Side-chain substitutions in a minibinder against a sponge COR domain

A binder at this site had to cover exposed aromatic and aliphatic side chains while accommodating the acidic and basic residues scattered around them, on a surface built from loops and short stretches of helix. The target was the C-terminal of Roc (COR) domain-containing protein of Amphimedon queenslandica, and the binder was a 93-residue miniprotein. All structures and effects on binding were computed, and none was measured.

Target sequence: MRDKSDSAHGIVSIESCYDIGTTLGMSKKDVKTSLIHFDSLTLCLYYQKVLPNVIFTNPQYLLDILSGLVRTSFVSDLELILPKGVSLSPNTQQMLQRDGVFEESIFDDLGLPFVKSLFTPRDFLLLLQYLFVVSPIKGSDSTIQRFFMPIVLPPERMSEEEKKVFTGKCDPLVITFNSKLVLQGLFL

Starting binder: GKRTVEINYKRTAPDKDLAITVAEYYIKLIVRLQGDVVEHIRVTVPFTDSNGDDNTLIADADIDDDGKITSLVVTVTNNDDGTTETTVLPIDN

Here is the predicted structure of the unmutated complex.
Amino acid sequence: MRDKSDSAHGIVSIESCYDIGTTLGMSKKDVKTSLIHFDSLTLCLYYQKVLPNVIFTNPQYLLDILSGLVRTSFVSDLELILPKGVSLSPNTQQMLQRDGVFEESIFDDLGLPFVKSLFTPRDFLLLLQYLFVVSPIKGSDSTIQRFFMPIVLPPERMSEEEKKVFTGKCDPLVITFNSKLVLQGLFL
Amino acid sequence: GKRTVEINYKRTAPDKDLAITVAEYYIKLIVRLQGDVVEHIRVTVPFTDSNGDDNTLIADADIDDDGKITSLVVTVTNNDDGTTETTVLPIDN
Repeated sequence: MRDKSDSAHGIVSIESCYDIGTTLGMSKKDVKTSLIHFDSLTLCLYYQKVLPNVIFTNPQYLLDILSGLVRTSFVSDLELILPKGVSLSPNTQQMLQRDGVFEESIFDDLGLPFVKSLFTPRDFLLLLQYLFVVSPIKGSDSTIQRFFMPIVLPPERMSEEEKKVFTGKCDPLVITFNSKLVLQGLFL
Repeated sequence: GKRTVEINYKRTAPDKDLAITVAEYYIKLIVRLQGDVVEHIRVTVPFTDSNGDDNTLIADADIDDDGKITSLVVTVTNNDDGTTETTVLPIDN
């Protein structure tokens, strides 16, 4: 039962990595150095600065979660892309698709495959902020934190200078919705 | 070789808080990507206020030679009555 939950999802704790390292005669520093090296080769994902305790042994796991959020922002008929029996309220859908705005509670409704013992929606939001994919909305009188995700907005809504920033020669990775932008973080 | 960057956000934000958030996001993004070659950034964001009036938010950021923001000023104009309000925003380089 336990083998199906964690290893089948492609995500493990740093403690599990230390336990394996001990059987191989590796110190915790040796294990971290190896994880950093494997991350540089995209063999795993290790965001040690923002998520020091989580290793994505299969990067597809993180991509599937991100893809689920992003696709929800583009597709008008959510029954085609959401799991059966999962829906968003019209107001939630409108805020996301029109303005790129959502609350953490959206993840209660999306049915995304979080391994919540290791990687929660809150952890995901910390990662997305670190990767400059979302921004927290400040100055609200509400106690509910909202987030702005500009990449869900269609490109035709960008000014020419916004397009230059996203497609300019200084950092083409900012525009990519795929693994490089999300997985490598930012070389900015 | 410093330059000025102007961004015009093409959608109307549903409130002032999002308009500020949009402006701060693009300013920080430009600084992160090109801060060493930019001396000034202006972001224009239309928004609808709580009375339903159309407003224009203009955020102006000055960037020093080290690529750090030294000034961040927001000017909001109510397009229906012409009133204008200017606010200095905190900077977290």

In the starting model, the binder's first helix lay across target Val101, Ile137, Phe148 and Phe132. The preceding binder loop reached target Leu153 and formed a salt bridge from its Asp15 to target Arg146. Each round altered the incumbent, the best design up to that point, and was judged against it. All substitutions were in the binder.

Round 1 scored the T21V variant, and the predicted verdict was detrimental. Binder Thr21, in the first helix, had packed against target Ile137 and Phe148, whereas the variant could not be placed reliably on the target. Valine has nearly the shape of threonine, with a methyl replacing the hydroxyl, so the hydroxyl may have mattered, although the contacts did not show how. The starting design remained the incumbent.

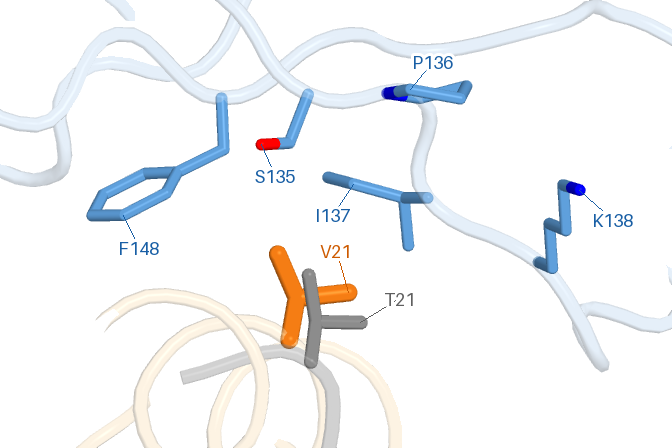
T21V beside target Ile137, Lys138 and Phe148, with the old side chain in gray, the new one in orange and target residues in blue. Dashes in these pictures mark polar contacts in a single prediction; the text counts only contacts that most of the models share.

In round 2, variant Y9L showed a large loss in predicted affinity. Binder Tyr9, in the loop before the helix, had rested on target Leu153, and no dependable complex emerged with leucine. A shorter, branched side chain probably could not replace the reach and flat face of the ring. Tyrosine was retained.

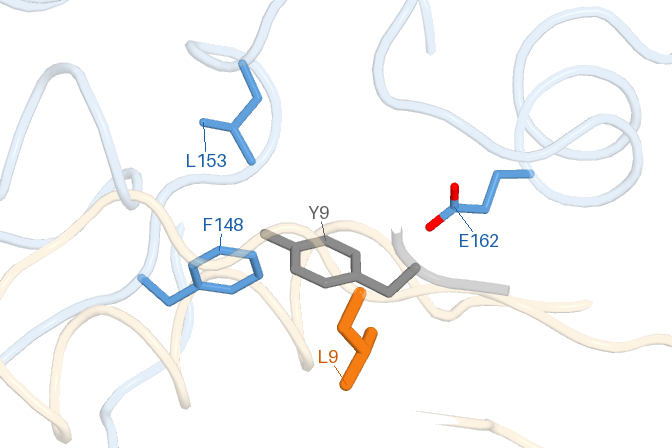
Y9L near target Phe148, Leu153 and Glu162, with the variant laid onto the earlier pose.

With N8F in round 3, predicted binding improved. Asn8, on the binder's first strand, had made no persistent contact, while phenylalanine packed against target Phe166. The binder also shifted, bringing its Leu29 against target Leu188. Either the aromatic pairing or the repositioning could have supplied the gain. This variant became the incumbent.

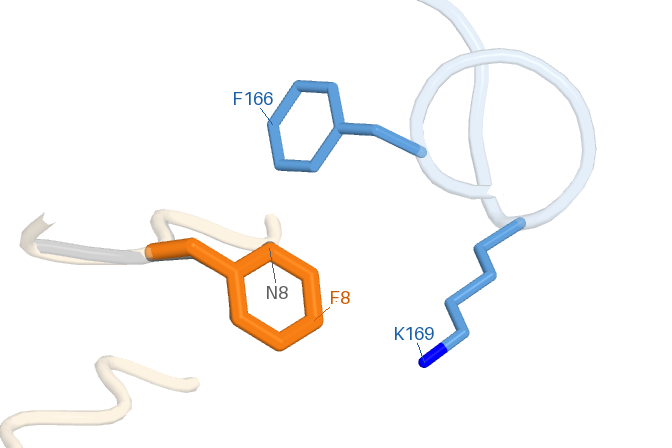
N8F near target Phe166 and Lys169, with the old binder laid onto the new pose.

The L29G variant of round 4 was predicted to be beneficial. Leu29, in the binder's first helix, had packed on target Phe132 and Leu188, whereas glycine only grazed Phe132. The binder moved again, and its Arg11 gained a hydrogen bond to the backbone of target Pro154. Glycine usually destabilizes a helix and buries little surface, so the benefit may have come from making room for a better overall fit. L29G was carried forward.

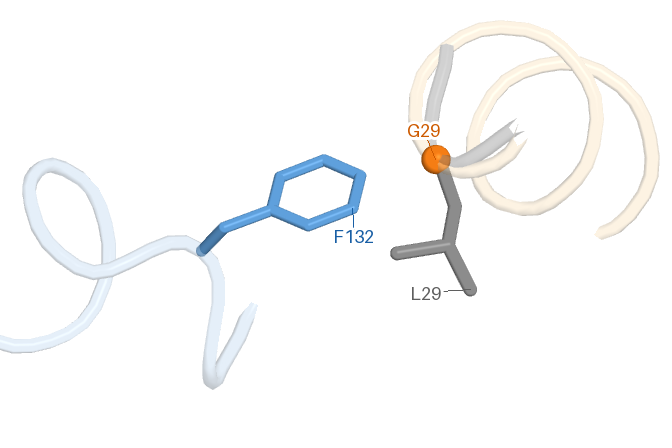
L29G beside target Phe132, with the old binder laid onto the new pose.

Variant E6V+R32M, scored in round 5, gave a loss in predicted affinity. On the first strand, binder Glu6 had brushed target Val174 and Ile175, and valine brushed only Ile175. In the helix, methionine packed on target Phe132 as Arg32 had. The pose changed, and binder Ile30 met target Phe177. These contacts did not explain the loss, nor could it be assigned to either removal of charge. Both substitutions were discarded.

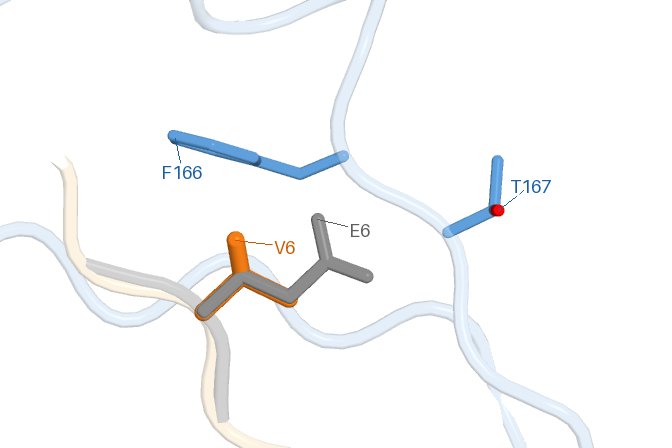
E6V near target Phe166 and Thr167, with the old binder laid onto the new pose.

With V22K in round 6, modelled binding weakened. Lysine still packed on target Phe148, as the helical Val22 had, but the binder shifted and its Arg11 lost both the packing on target Leu153 and the hydrogen bond to Pro154. A long, charged side chain presumably fitted this nonpolar spot less well than a compact one. The incumbent stood.

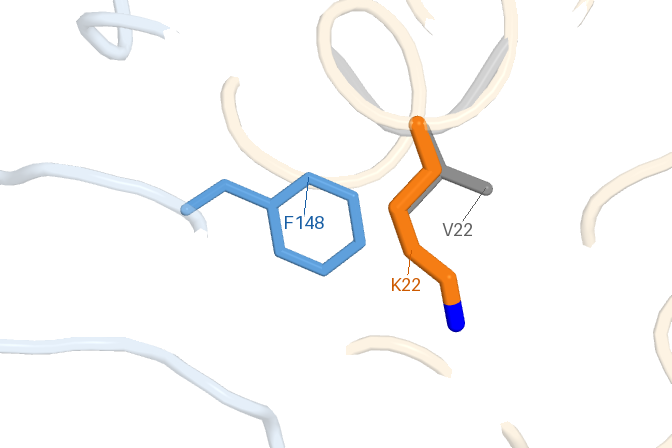
V22K against target Phe148, with the old binder laid onto the new pose.

Round 7 scored F8D+I41V, with a beneficial predicted verdict. Binder Phe8 no longer held a stable contact in the incumbent, and aspartate only skimmed target Ser159 and Glu162. Position 41, on the second strand, had no lasting contact with either side chain. As the pose shifted, binder Ile7 gained packing on target Glu161, binder Lys10 traded target Glu156 for Arg157 and Met158, and binder Arg11 lost its bond to Pro154. The gain therefore seemed indirect and could not be credited to one substitution. Both entered the incumbent.

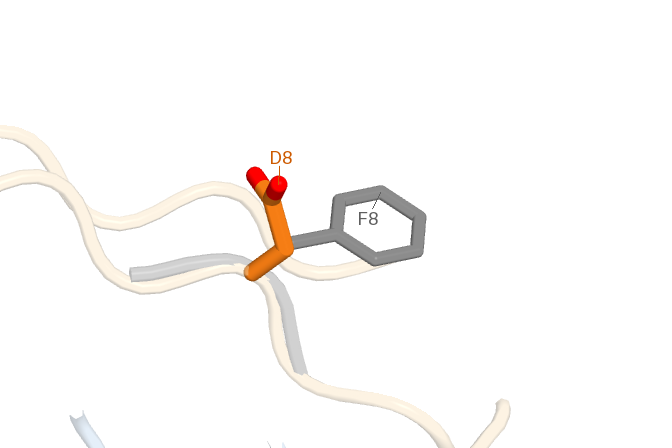
F8D, with the old binder laid onto the new pose and no target residue close enough to be drawn.

In round 8, variant T21D suffered a large loss in computed affinity. The packing of binder Thr21 on target Ile137 and Phe148 gave way to a model with no credible binding position. Burying a carboxylate against these nonpolar groups would be costly, which could explain why aspartate fared so poorly. Threonine stayed.

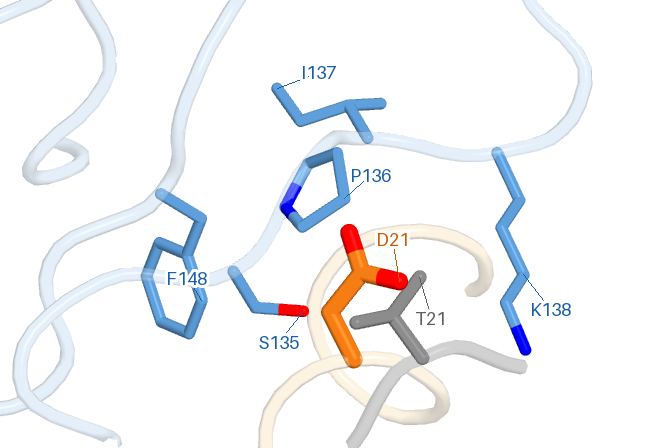
T21D beside target Ile137, Lys138 and Phe148.

With R3K in round 9, predicted binding held steady. Neither side chain at this first-strand position engaged the target consistently, and the positive charge was conserved. The substitution was not adopted.

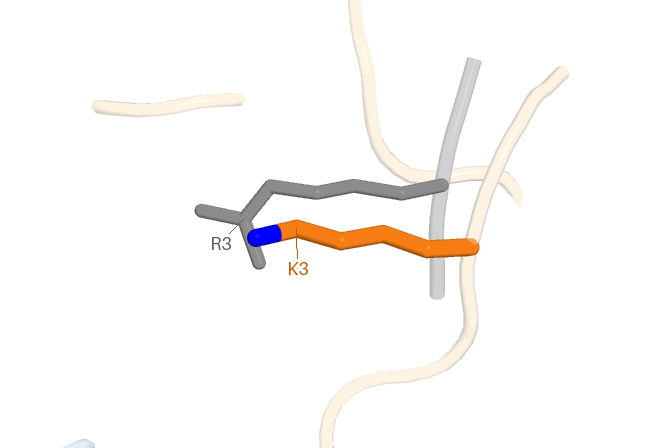
R3K, with no target residue near enough to be drawn.

The I20Q+L33D variant of round 10 was predicted to be inconsequential. Binder position 20, in the first helix, stayed clear of the target. Farther along that helix, Leu33 had packed on target Cys170 and Asp171, whereas aspartate hydrogen-bonded to the backbone of target Lys169. Binder Lys10 lost its packing on target Met158 and Ser159, and binder Arg11 its backbone bond to target Arg157. The new polar contact may have offset these losses. The incumbent was unchanged.

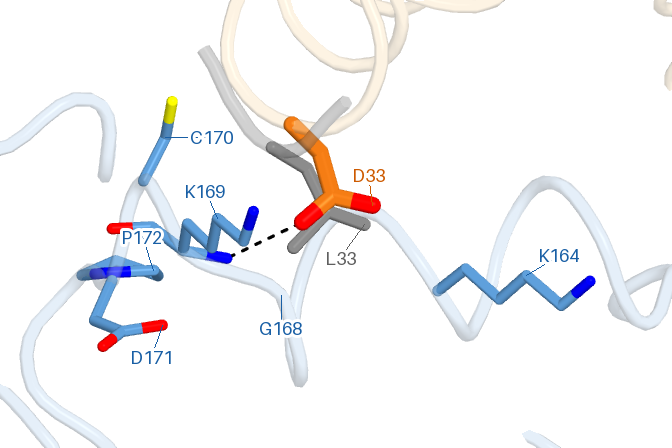
L33D near target Lys169, Cys170 and Asp171.

Variant L18E+Y26F, scored in round 11, showed a large drop in predicted affinity. Both positions lay in the binder's first helix. Leu18 had packed among target Val101, Ile137 and Phe148, while Tyr26 had packed on target Glu162, Val165 and Phe166 and hydrogen-bonded to Glu162. The variant yielded no trustworthy complex. Glutamate brought charge to a hydrophobic patch and phenylalanine lacked the hydrogen-bonding hydroxyl, so either or both could have been responsible. Neither was kept.

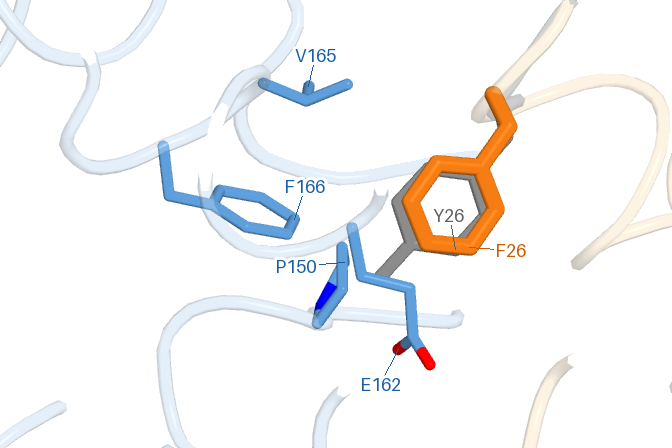
Y26F near target Pro150, Glu162, Val165 and Phe166, with the variant laid onto the earlier pose.

With E6T in round 12, modelled binding was essentially unchanged. Threonine, like binder Glu6, made only glancing contact with target Glu161. Binder Lys10 and Arg11 lost their respective contacts with target Ser159 and the Arg157 backbone, apparently at little cost. Glu6 was retained.

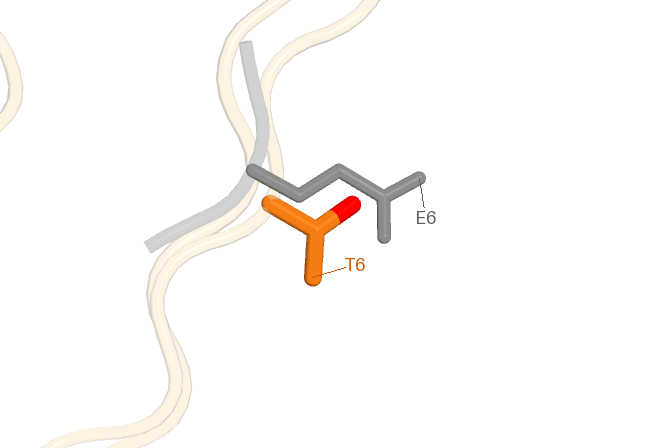
E6T, with no target residue within drawing range.

Round 13 scored I20Q alone, and the predicted effect was negligible. Neither residue held a contact with the target. Elsewhere, binder Arg3 gained a salt bridge to target Glu161, binder Ile7 packed on Glu162, and binder Arg11 exchanged its salt bridge to Glu162 for a bond to the Pro154 backbone. Binder Lys10 left target Met158 and Ser159. The result suggested that L33D had also been roughly neutral in round 10. The incumbent was kept.

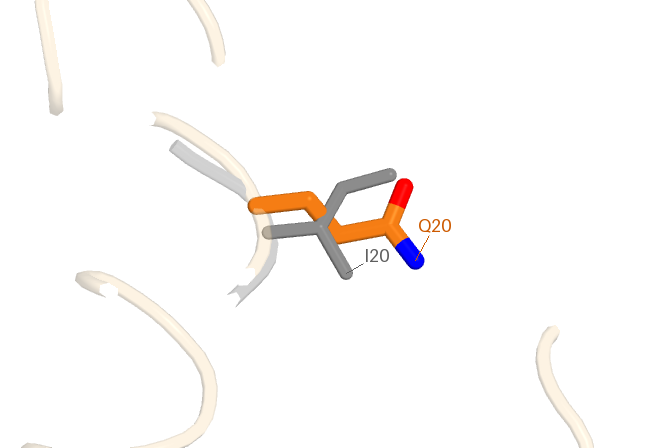
I20Q, with no target residue close enough to be shown.

In round 14, variant T21P gave a large loss in predicted affinity. Where binder Thr21 had packed on target Ile137 and Phe148, proline left the complex without a reliable arrangement. Proline lacks a backbone amide hydrogen and probably distorted the helix. Like valine and aspartate, it also failed to reproduce threonine's combination of a small branched shape and a neutral hydroxyl. It was discarded.

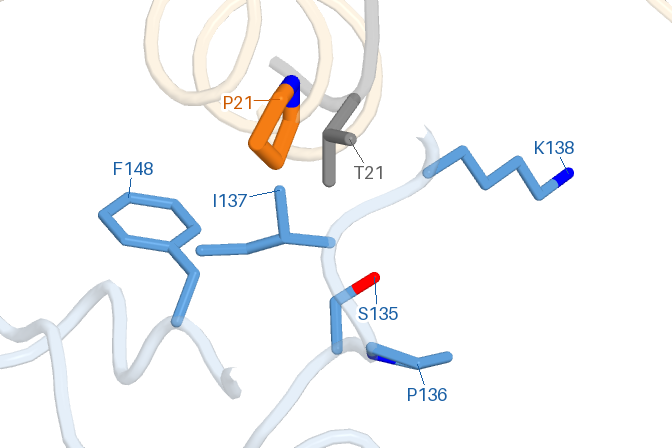
T21P beside target Ile137, Lys138 and Phe148.

With K28R in round 15, computed binding held steady. Both side chains packed from the binder helix onto target Phe132, consistent with either long, basic residue serving there. The incumbent was not replaced.

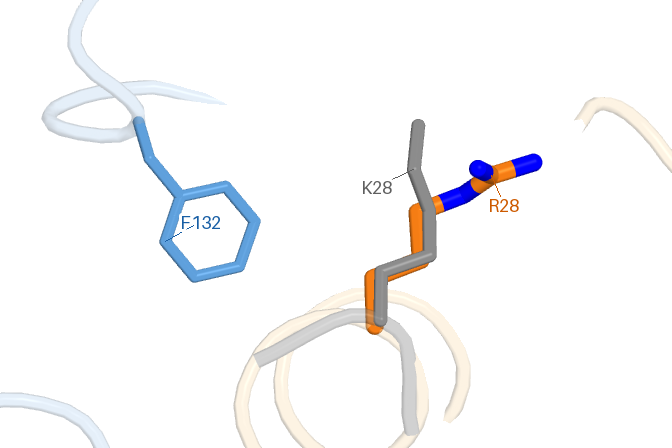
K28R against target Phe132.

The best design was the one from round 7, which differed from the start by N8D+L29G+I41V. It was predicted to bind far better than the starting design, and its interface was modelled with confidence.

Final binder: GKRTVEIDYKRTAPDKDLAITVAEYYIKGIVRLQGDVVEHVRVTVPFTDSNGDDNTLIADADIDDDGKITSLVVTVTNNDDGTTETTVLPIDN

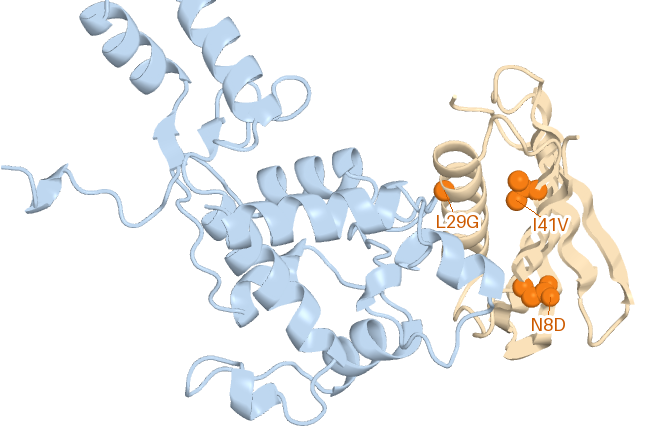
The final complex, with the target in pale blue, the binder in pale orange and side chains that differ from the start as orange spheres.

Overall, the predictions favored a binder helix that covered the target's nonpolar patch with closely fitted, uncharged side chains: Leu18, Thr21 and Val22 around target Phe148, with the first two also on Ile137. Binder Tyr25 and Tyr26 extended this cover to target Val165 and Phe166, and Tyr26 bonded to Glu162, although Tyr25 was never varied and Leu18 and Tyr26 were changed only together. In the binder loop, tyrosine was strongly preferred to leucine at position 9, ending against target Phe148, while Arg11 and Asp15 paired with target Glu162 and Arg146. Glycine was favored over leucine at binder position 29, and positions 3, 6, 20, 28 and 33 tolerated some variation. The predictions argued against introducing charge beside target Phe148, placing proline in this helix, or replacing Thr21 even with the similarly shaped valine.